Q: What surface of the target does the binder cover?

A: The target is a hemerythrin-like domain-containing protein from Acidithiobacillus. The small helical binder covers its N-terminal loop and neighboring helices, where nonpolar patches lie among charged side chains. All structures and outcomes here are computed, not measured.

Q: The target sequence is: MSLFVTAPDFDDPIGLLLACHNKILSHCETLEQLPAHLVSHGPDEEARQAAGRVLKYFCQAERLHHDDEEQNLFPLLTAYPDFPENLRAPLHNLSLQHRDLEKAWSKLSQDLEAIVAGKEVHLSPTAFIAMNRAHIILENNEIFPVALQLLSRDTLVEIGAAMRARHVGPLT

The starting binder, our first lead, is: NILERAIEAAEYLGDPDLLDMLEIIKSIFGDKFDDDDDDSEEFQDRFQEYFAFYLEGGSAEEFYEKIFS

This is the structural model for those sequences.
Amino acid sequence: MSLFVTAPDFDDPIGLLLACHNKILSHCETLEQLPAHLVSHGPDEEARQAAGRVLKYFCQAERLHHDDEEQNLFPLLTAYPDFPENLRAPLHNLSLQHRDLEKAWSKLSQDLEAIVAGKEVHLSPTAFIAMNRAHIILENNEIFPVALQLLSRDTLVEIGAAMRARHVGPLT
Amino acid sequence: NILERAIEAAEYLGDPDLLDMLEIIKSIFGDKFDDDDDDSEEFQDRFQEYFAFYLEGGSAEEFYEKIFS
């Protein structure tokens, strides 16, 4: 299913957030295949490269993605008078889930680093994968459609500018 | 130009394979992103379509095949 009419950039911050979710889901697929690969082949070059790609993404991008949502999208969205009251608690719970995902990543990342170093480990990514998938479903299906419906062009420009500044680096 | 915006988005997404692909596309098709003739505009439209496909979870290999076909 096509989610984009044209490729998103910082003028389409919700589209960029959706693209981040696609990247996260792709890495979850890699993580899902990795334990069976390790049983069959050990930490060979393919496994080490796969672990390295996952490490590179989540060490750098996951926190920034969570910050884009928690510091810009969610607060601006909840400030709208038309924001559905029944979504306030779910939105708060999504922010709590970001902390849980970050904790689960911290534990998983140690095992992935060991794989990159060629060490035998028992990799158990199932909980991290399930948490990410459920979290993304909630955002994609319940929050982002509301954001697209309610947020003005000016608010979207503000969100995009904040996202660009965070990812290019701190203001000096 | 649309290539510079795509590179910026690729940096945001933290996707080094995409950045590598965009640099190759820049080296081969760079003039097509700056020119405004009909062939360049058609190329830019195709680029946007296939880049969007990639960002929806399409493969890098399919993106290359579509651009270089």

What happens with the binder replacements Asp15Ser, Pro16Leu, Phe51Asp and Tyr54His?

A: Asp15 forms a salt bridge with target Lys23, which Tyr54 grazes. Pro16 brushes target Lys56, and Phe51 rests on target Ala7. Predicted binding is far weaker, with no reliable pose. Losing a salt bridge and putting charge against Ala7 may both hurt, but the replacements cannot be separated.

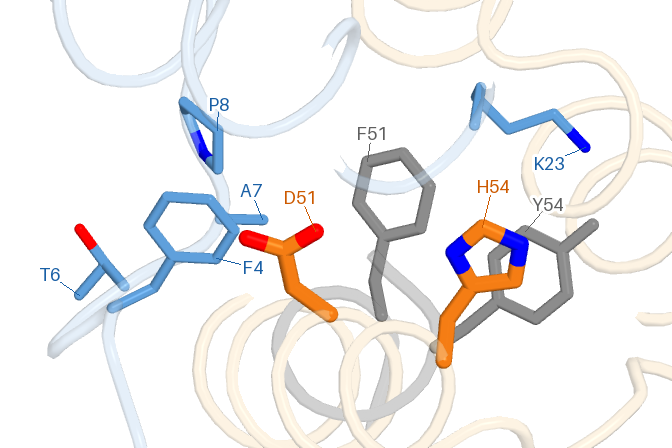
Phe51Asp and Tyr54His, overlaid on the earlier pose near target Ala7 and Lys23, with old side chains gray, new ones orange and target residues blue. Dashes in these pictures mark polar contacts in a single prediction; the description keeps to bonds found in a majority of the models.

Q: What about Glu56Gln, in the binder's third helix?

A: Glu56 lies along target Ser2, Leu3 and Phe4, hydrogen bonding to Ser2 and the loop backbone. Predicted binding is essentially unchanged, so the lead stays. Gln keeps the Ser2 bond but loses those to the backbone, suggesting that neither they nor the charge is essential.

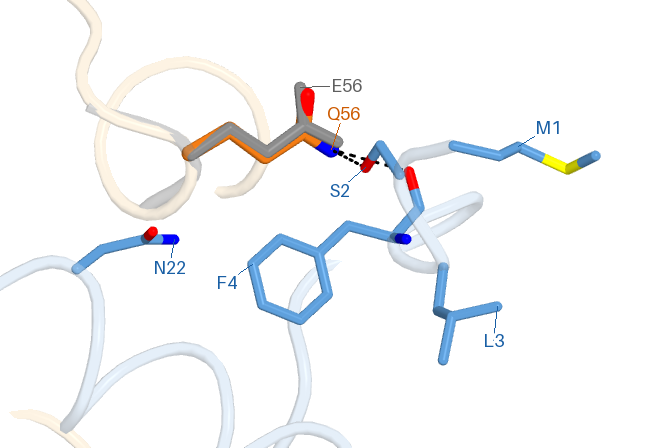
Glu56Gln beside target Ser2, Leu3 and Phe4.

Q: And Glu56Asp?

A: Starting from the same Glu contacts, this replacement is computed to be neutral and is not kept. The shorter Asp still meets target Ser2 and bonds to the Leu3 backbone, so this site seems to accept several polar arrangements.

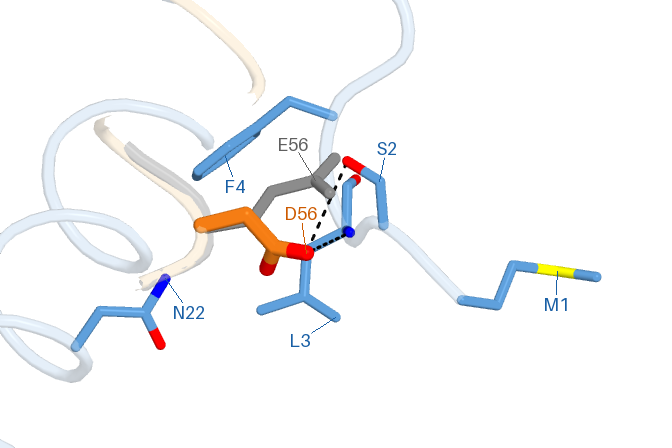
Glu56Asp beside target Ser2 and Leu3.

Q: What does Leu55Arg do next door?

A: Leu55 sits against target Phe4 and Pro8, with its backbone bonded to target Asn22. The replacement is predicted to destabilize the complex. The binder shifts, Arg meets target Val5 instead, and binder Ala52 leaves Ala7. A long, charged side chain probably suits this nonpolar patch poorly.

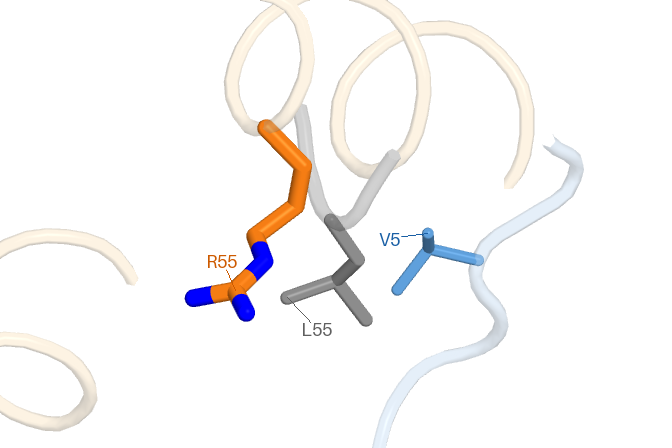
Leu55Arg near target Val5, with the old binder overlaid on the new pose.

Q: How about Glu11Ile, in the first helix?

A: Glu11 has no lasting contact with the target. This design is expected to be a stronger binder and becomes the current lead. Ile lightly touches target His167 and Val168, while binder Arg5 gains a bond to the Ala7 backbone and Asp15 loses its Lys23 bridge. Nonpolar contact may help, though such a light touch hardly explains the gain.

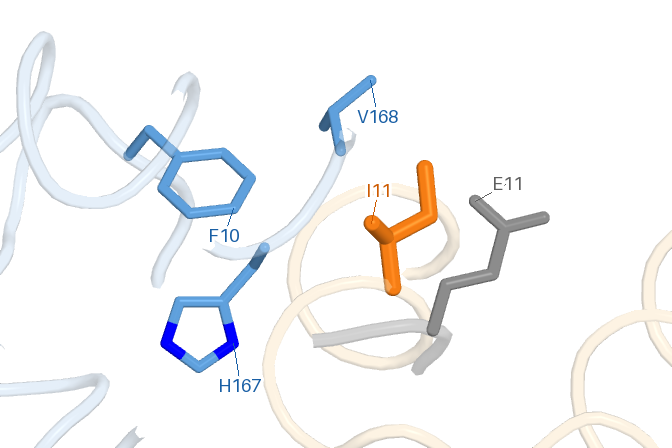
Glu11Ile near target His167 and Val168.

Q: What if Arg5Glu, Gln48Leu, Glu56Gln and Gly58Ala come together?

A: Arg5 pairs with target Asp9 and bonds to Ala7. Gln48 skims target Val5 and Thr6, Glu56 holds the Ser2 region, and the Gly58 backbone bonds to target Lys23. The combination is computed to be highly unfavorable. Glu5 now faces the like-charged Asp9, Leu48 and Gln56 make only glancing contacts, and Ala58 loses the bond. Repulsion is a plausible cause, but it is not isolated.

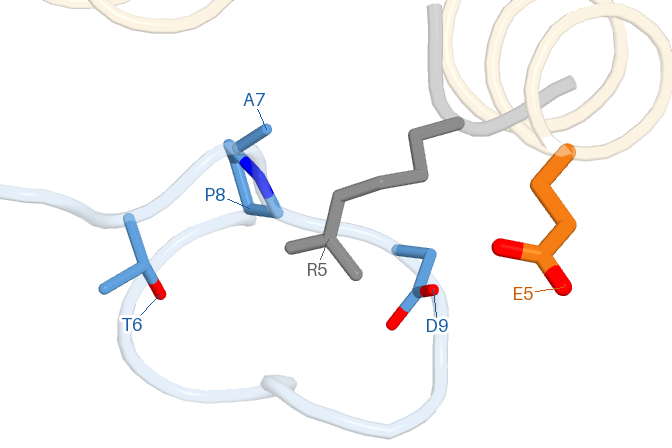
Arg5Glu beside target Ala7 and Asp9.

Q: And Glu56Ser on its own?

A: In the current lead, Glu56 bonds to target Ser2 and the Leu3 backbone and touches Phe4. Predicted binding is stronger, and Ser is carried forward. It nestles against Leu3 and bonds to the Phe4 backbone. Elsewhere, binder Ile11 settles on Val168 and Asp15 regains Lys23, though Arg5 leaves Ala7. Since Gln and Asp made no difference, being both small and uncharged may be what helps.

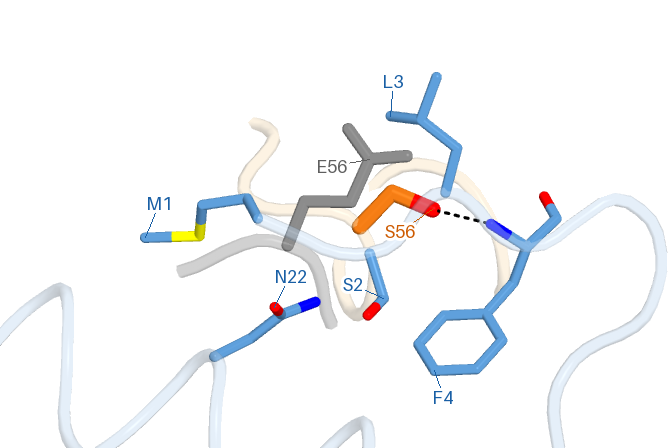
Glu56Ser beside target Leu3 and Phe4.

Q: What about Pro16Asp with Met21Leu, in the second helix?

A: Pro16 leans on target Lys56, while Met21 makes no regular contact. The pair is predicted to stabilize the complex, giving a new lead. Asp16 forms a salt bridge with Lys56, and Leu21 stays off the interface. The charge pairing is the likelier reason, although Leu21 could act through the binder's own fold.

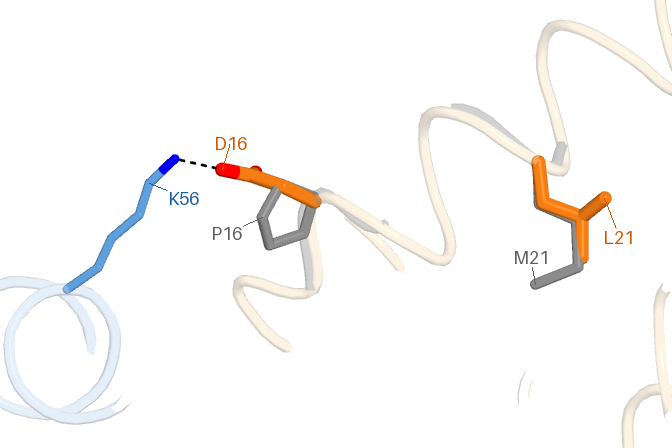
Pro16Asp and Met21Leu, with target Lys56.

Q: How do Ala9Val, Asp45Ala, Gln48Asp and Phe51Leu fare?

A: Ala9 grazes target Pro8 and Leu16, and Asp45 has no consistent partner. Gln48 brushes target Ala7, where Phe51 rests. The set is computed to be favorable, and all of it enters the current lead. Val9 fits against target Asp9 and Leu16, while Asp48 meets Thr6 and bonds to the Ala7 backbone. Leu51 keeps the Ala7 contact, and Ala45 remains unengaged. A snugger fit along the loop may explain the shared gain.

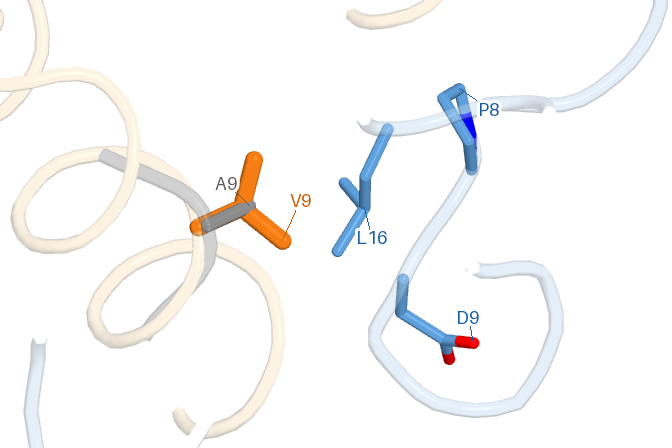
Ala9Val beside target Pro8, Asp9 and Leu16.

Q: What does Leu55Gln do?

A: Leu55 now covers target Phe4, Ala7 and Pro8. This design is expected to be a much weaker binder. Gln retains Pro8 and the backbone bond to Asn22 but loses Phe4 and Ala7, and binder Ser56 lets go of the loop. Together with Arg, this suggests that the position needs a hydrophobic side chain.

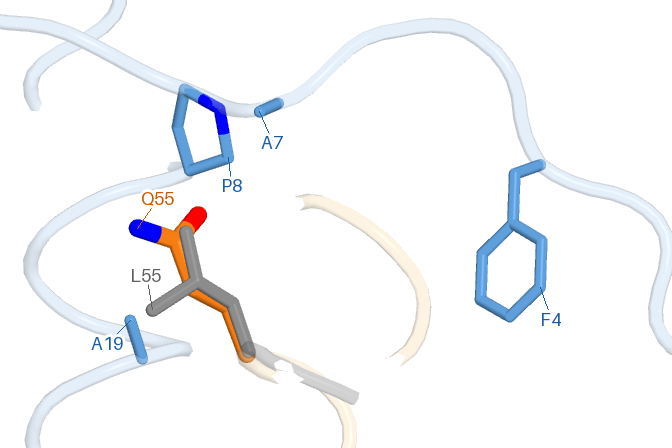
Leu55Gln near target Phe4, Ala7 and Pro8.

Q: And Glu8Asp, Asp16Pro, Leu51Tyr and Ser56Glu together?

A: Glu8 and Asp16 pair with target Arg164 and Lys56, respectively. Leu51 touches target Ala7, and Ser56 holds Leu3 and Phe4. Predicted binding drops sharply. Asp8 and Tyr51 keep their partners, and Glu56 restores its hydrogen bonds, but Pro16 forfeits the salt bridge and binder Ala52 loses Phe4 and Thr6. Reversing earlier gains probably contributes, though no single replacement can be blamed.

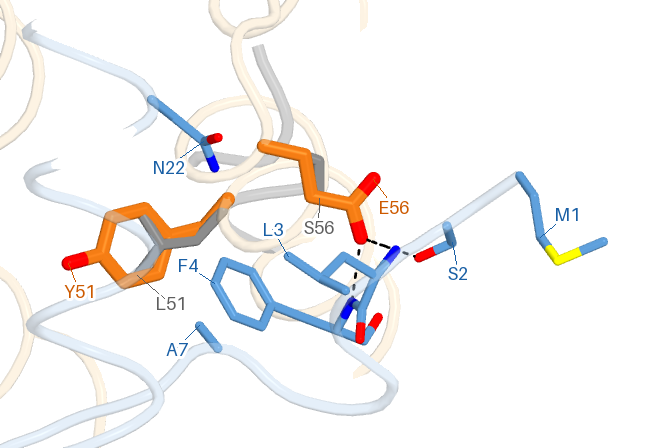
Ser56Glu and Leu51Tyr along target Ser2, Leu3, Phe4 and Ala7.

Q: What about Arg5Ser with Glu65Asp?

A: Arg5 bridges to target Asp9, and Glu65, in the fourth helix, has no stable contact. The pair is computed to make little difference, so the lead stands. Ser5 only skims Asp9, and Asp65 stays clear. That bridge appears dispensable, although losing an attraction differs from introducing a repulsion.

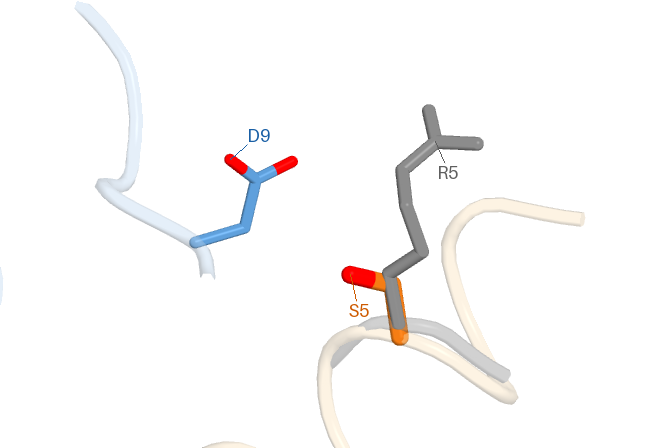
Arg5Ser beside target Asp9.

Q: And Asp15Glu, in the loop after the first helix?

A: Asp15 lies against target Lys23 and forms a salt bridge with it. The replacement is computed to be unfavorable. Glu keeps both interactions, so the contacts do not explain the loss. The shorter Asp may better support the binder's turn into its second helix.

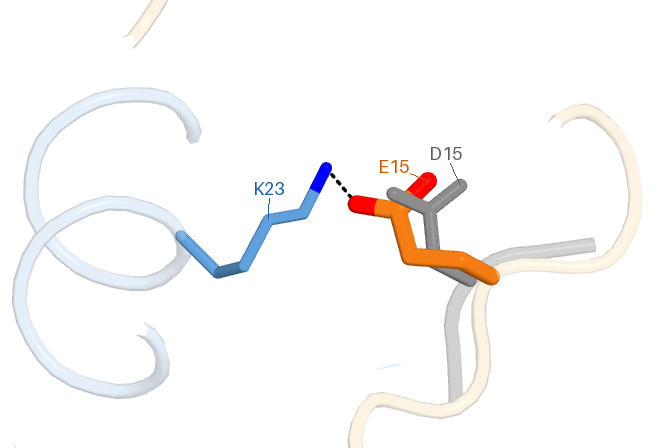
Asp15Glu beside target Lys23.

Q: What happens with Ile11Asn, Tyr12Glu, Asp17Thr and Asp48Asn?

A: Ile11 touches target Val168. Tyr12 lies among target Phe10, Leu16, Cys20, Met163 and His167 and bonds to Asp68. Asp17 pairs with target Arg53, and Asp48 holds Thr6 and Ala7. These replacements are predicted to destabilize the complex greatly. Glu12 keeps Phe10 and His167 but loses the other nonpolar contacts and brings negative charge near Asp68. Asn11 loses Val168 and Thr17 loses Arg53, while Asn48 preserves its contacts. Removing the ring is a likely culprit, but it is not tested alone.

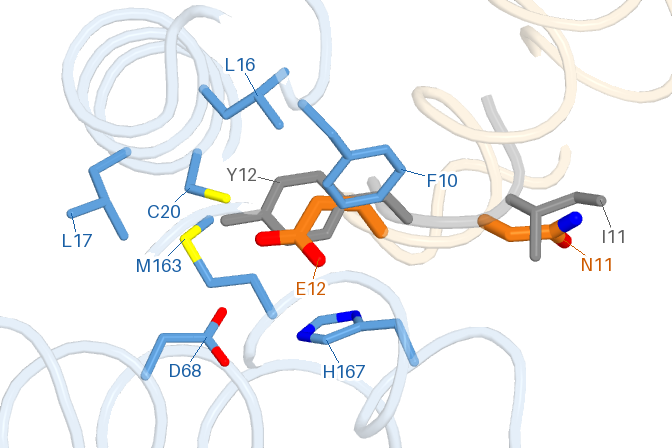
Tyr12Glu and Ile11Asn near target Phe10, Leu16, Asp68 and His167.

Q: How about Ala52Ile?

A: Ala52 sits against target Phe4, Thr6 and Ala7. Here predicted binding is weaker. Ile touches the same residues, but binder Asp48, Leu55 and Ser56 lose contact with Thr6, Ala7 and Leu3, respectively. The extra bulk probably holds the loop away from the helix.

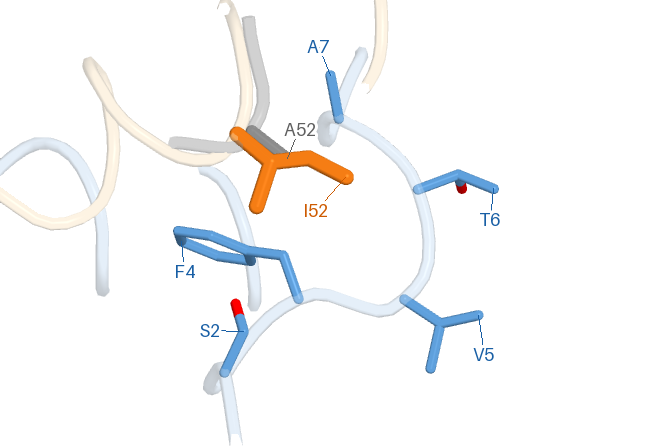
Ala52Ile against target Phe4, Thr6 and Ala7.

Q: Which design is best overall?

A: The one carrying Ala9Val, Glu11Ile, Pro16Asp, Met21Leu, Asp45Ala, Gln48Asp, Phe51Leu and Glu56Ser. It has a confidently modelled interface and is expected to be a far stronger binder than the start.

Its sequence is: NILERAIEVAIYLGDDDLLDLLEIIKSIFGDKFDDDDDDSEEFQARFDEYLAFYLSGGSAEEFYEKIFS

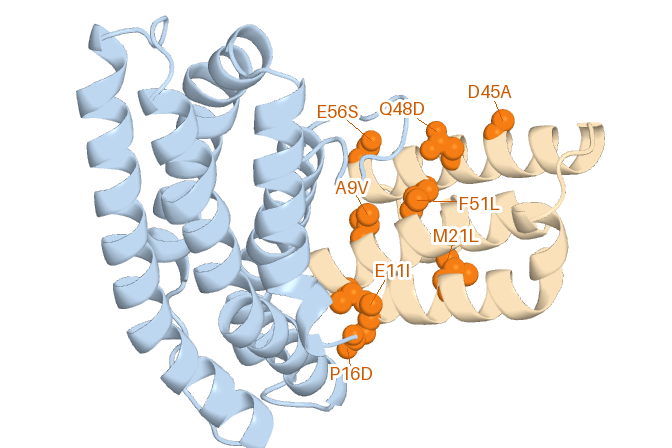
The final complex, with the target pale blue, the binder pale orange and side chains that differ from the start as orange spheres.

Q: So what does this target want from a binder?

A: Along the target's N-terminal loop, the predictions favor hydrophobic Leu55, with small Ala52 and Ser56 beside it and support from Asp48 and Leu51. On the binder's first helix, they favor nonpolar Val9 and Ile11, while Leu13 covers target Ala19 and Cys20 and aromatic Tyr12 reaches toward target Asp68. Binder Glu8, Asp15, Asp16 and Asp17 supply negative charge for target Arg164, Lys23, Lys56 and Arg53, respectively.

Single replacements argue against polar or charged side chains at binder position 55, bulk at 52 and a longer acid at 15. With less certainty, because they come from combined replacements, the predictions also discourage acids facing target Asp9 or Asp68.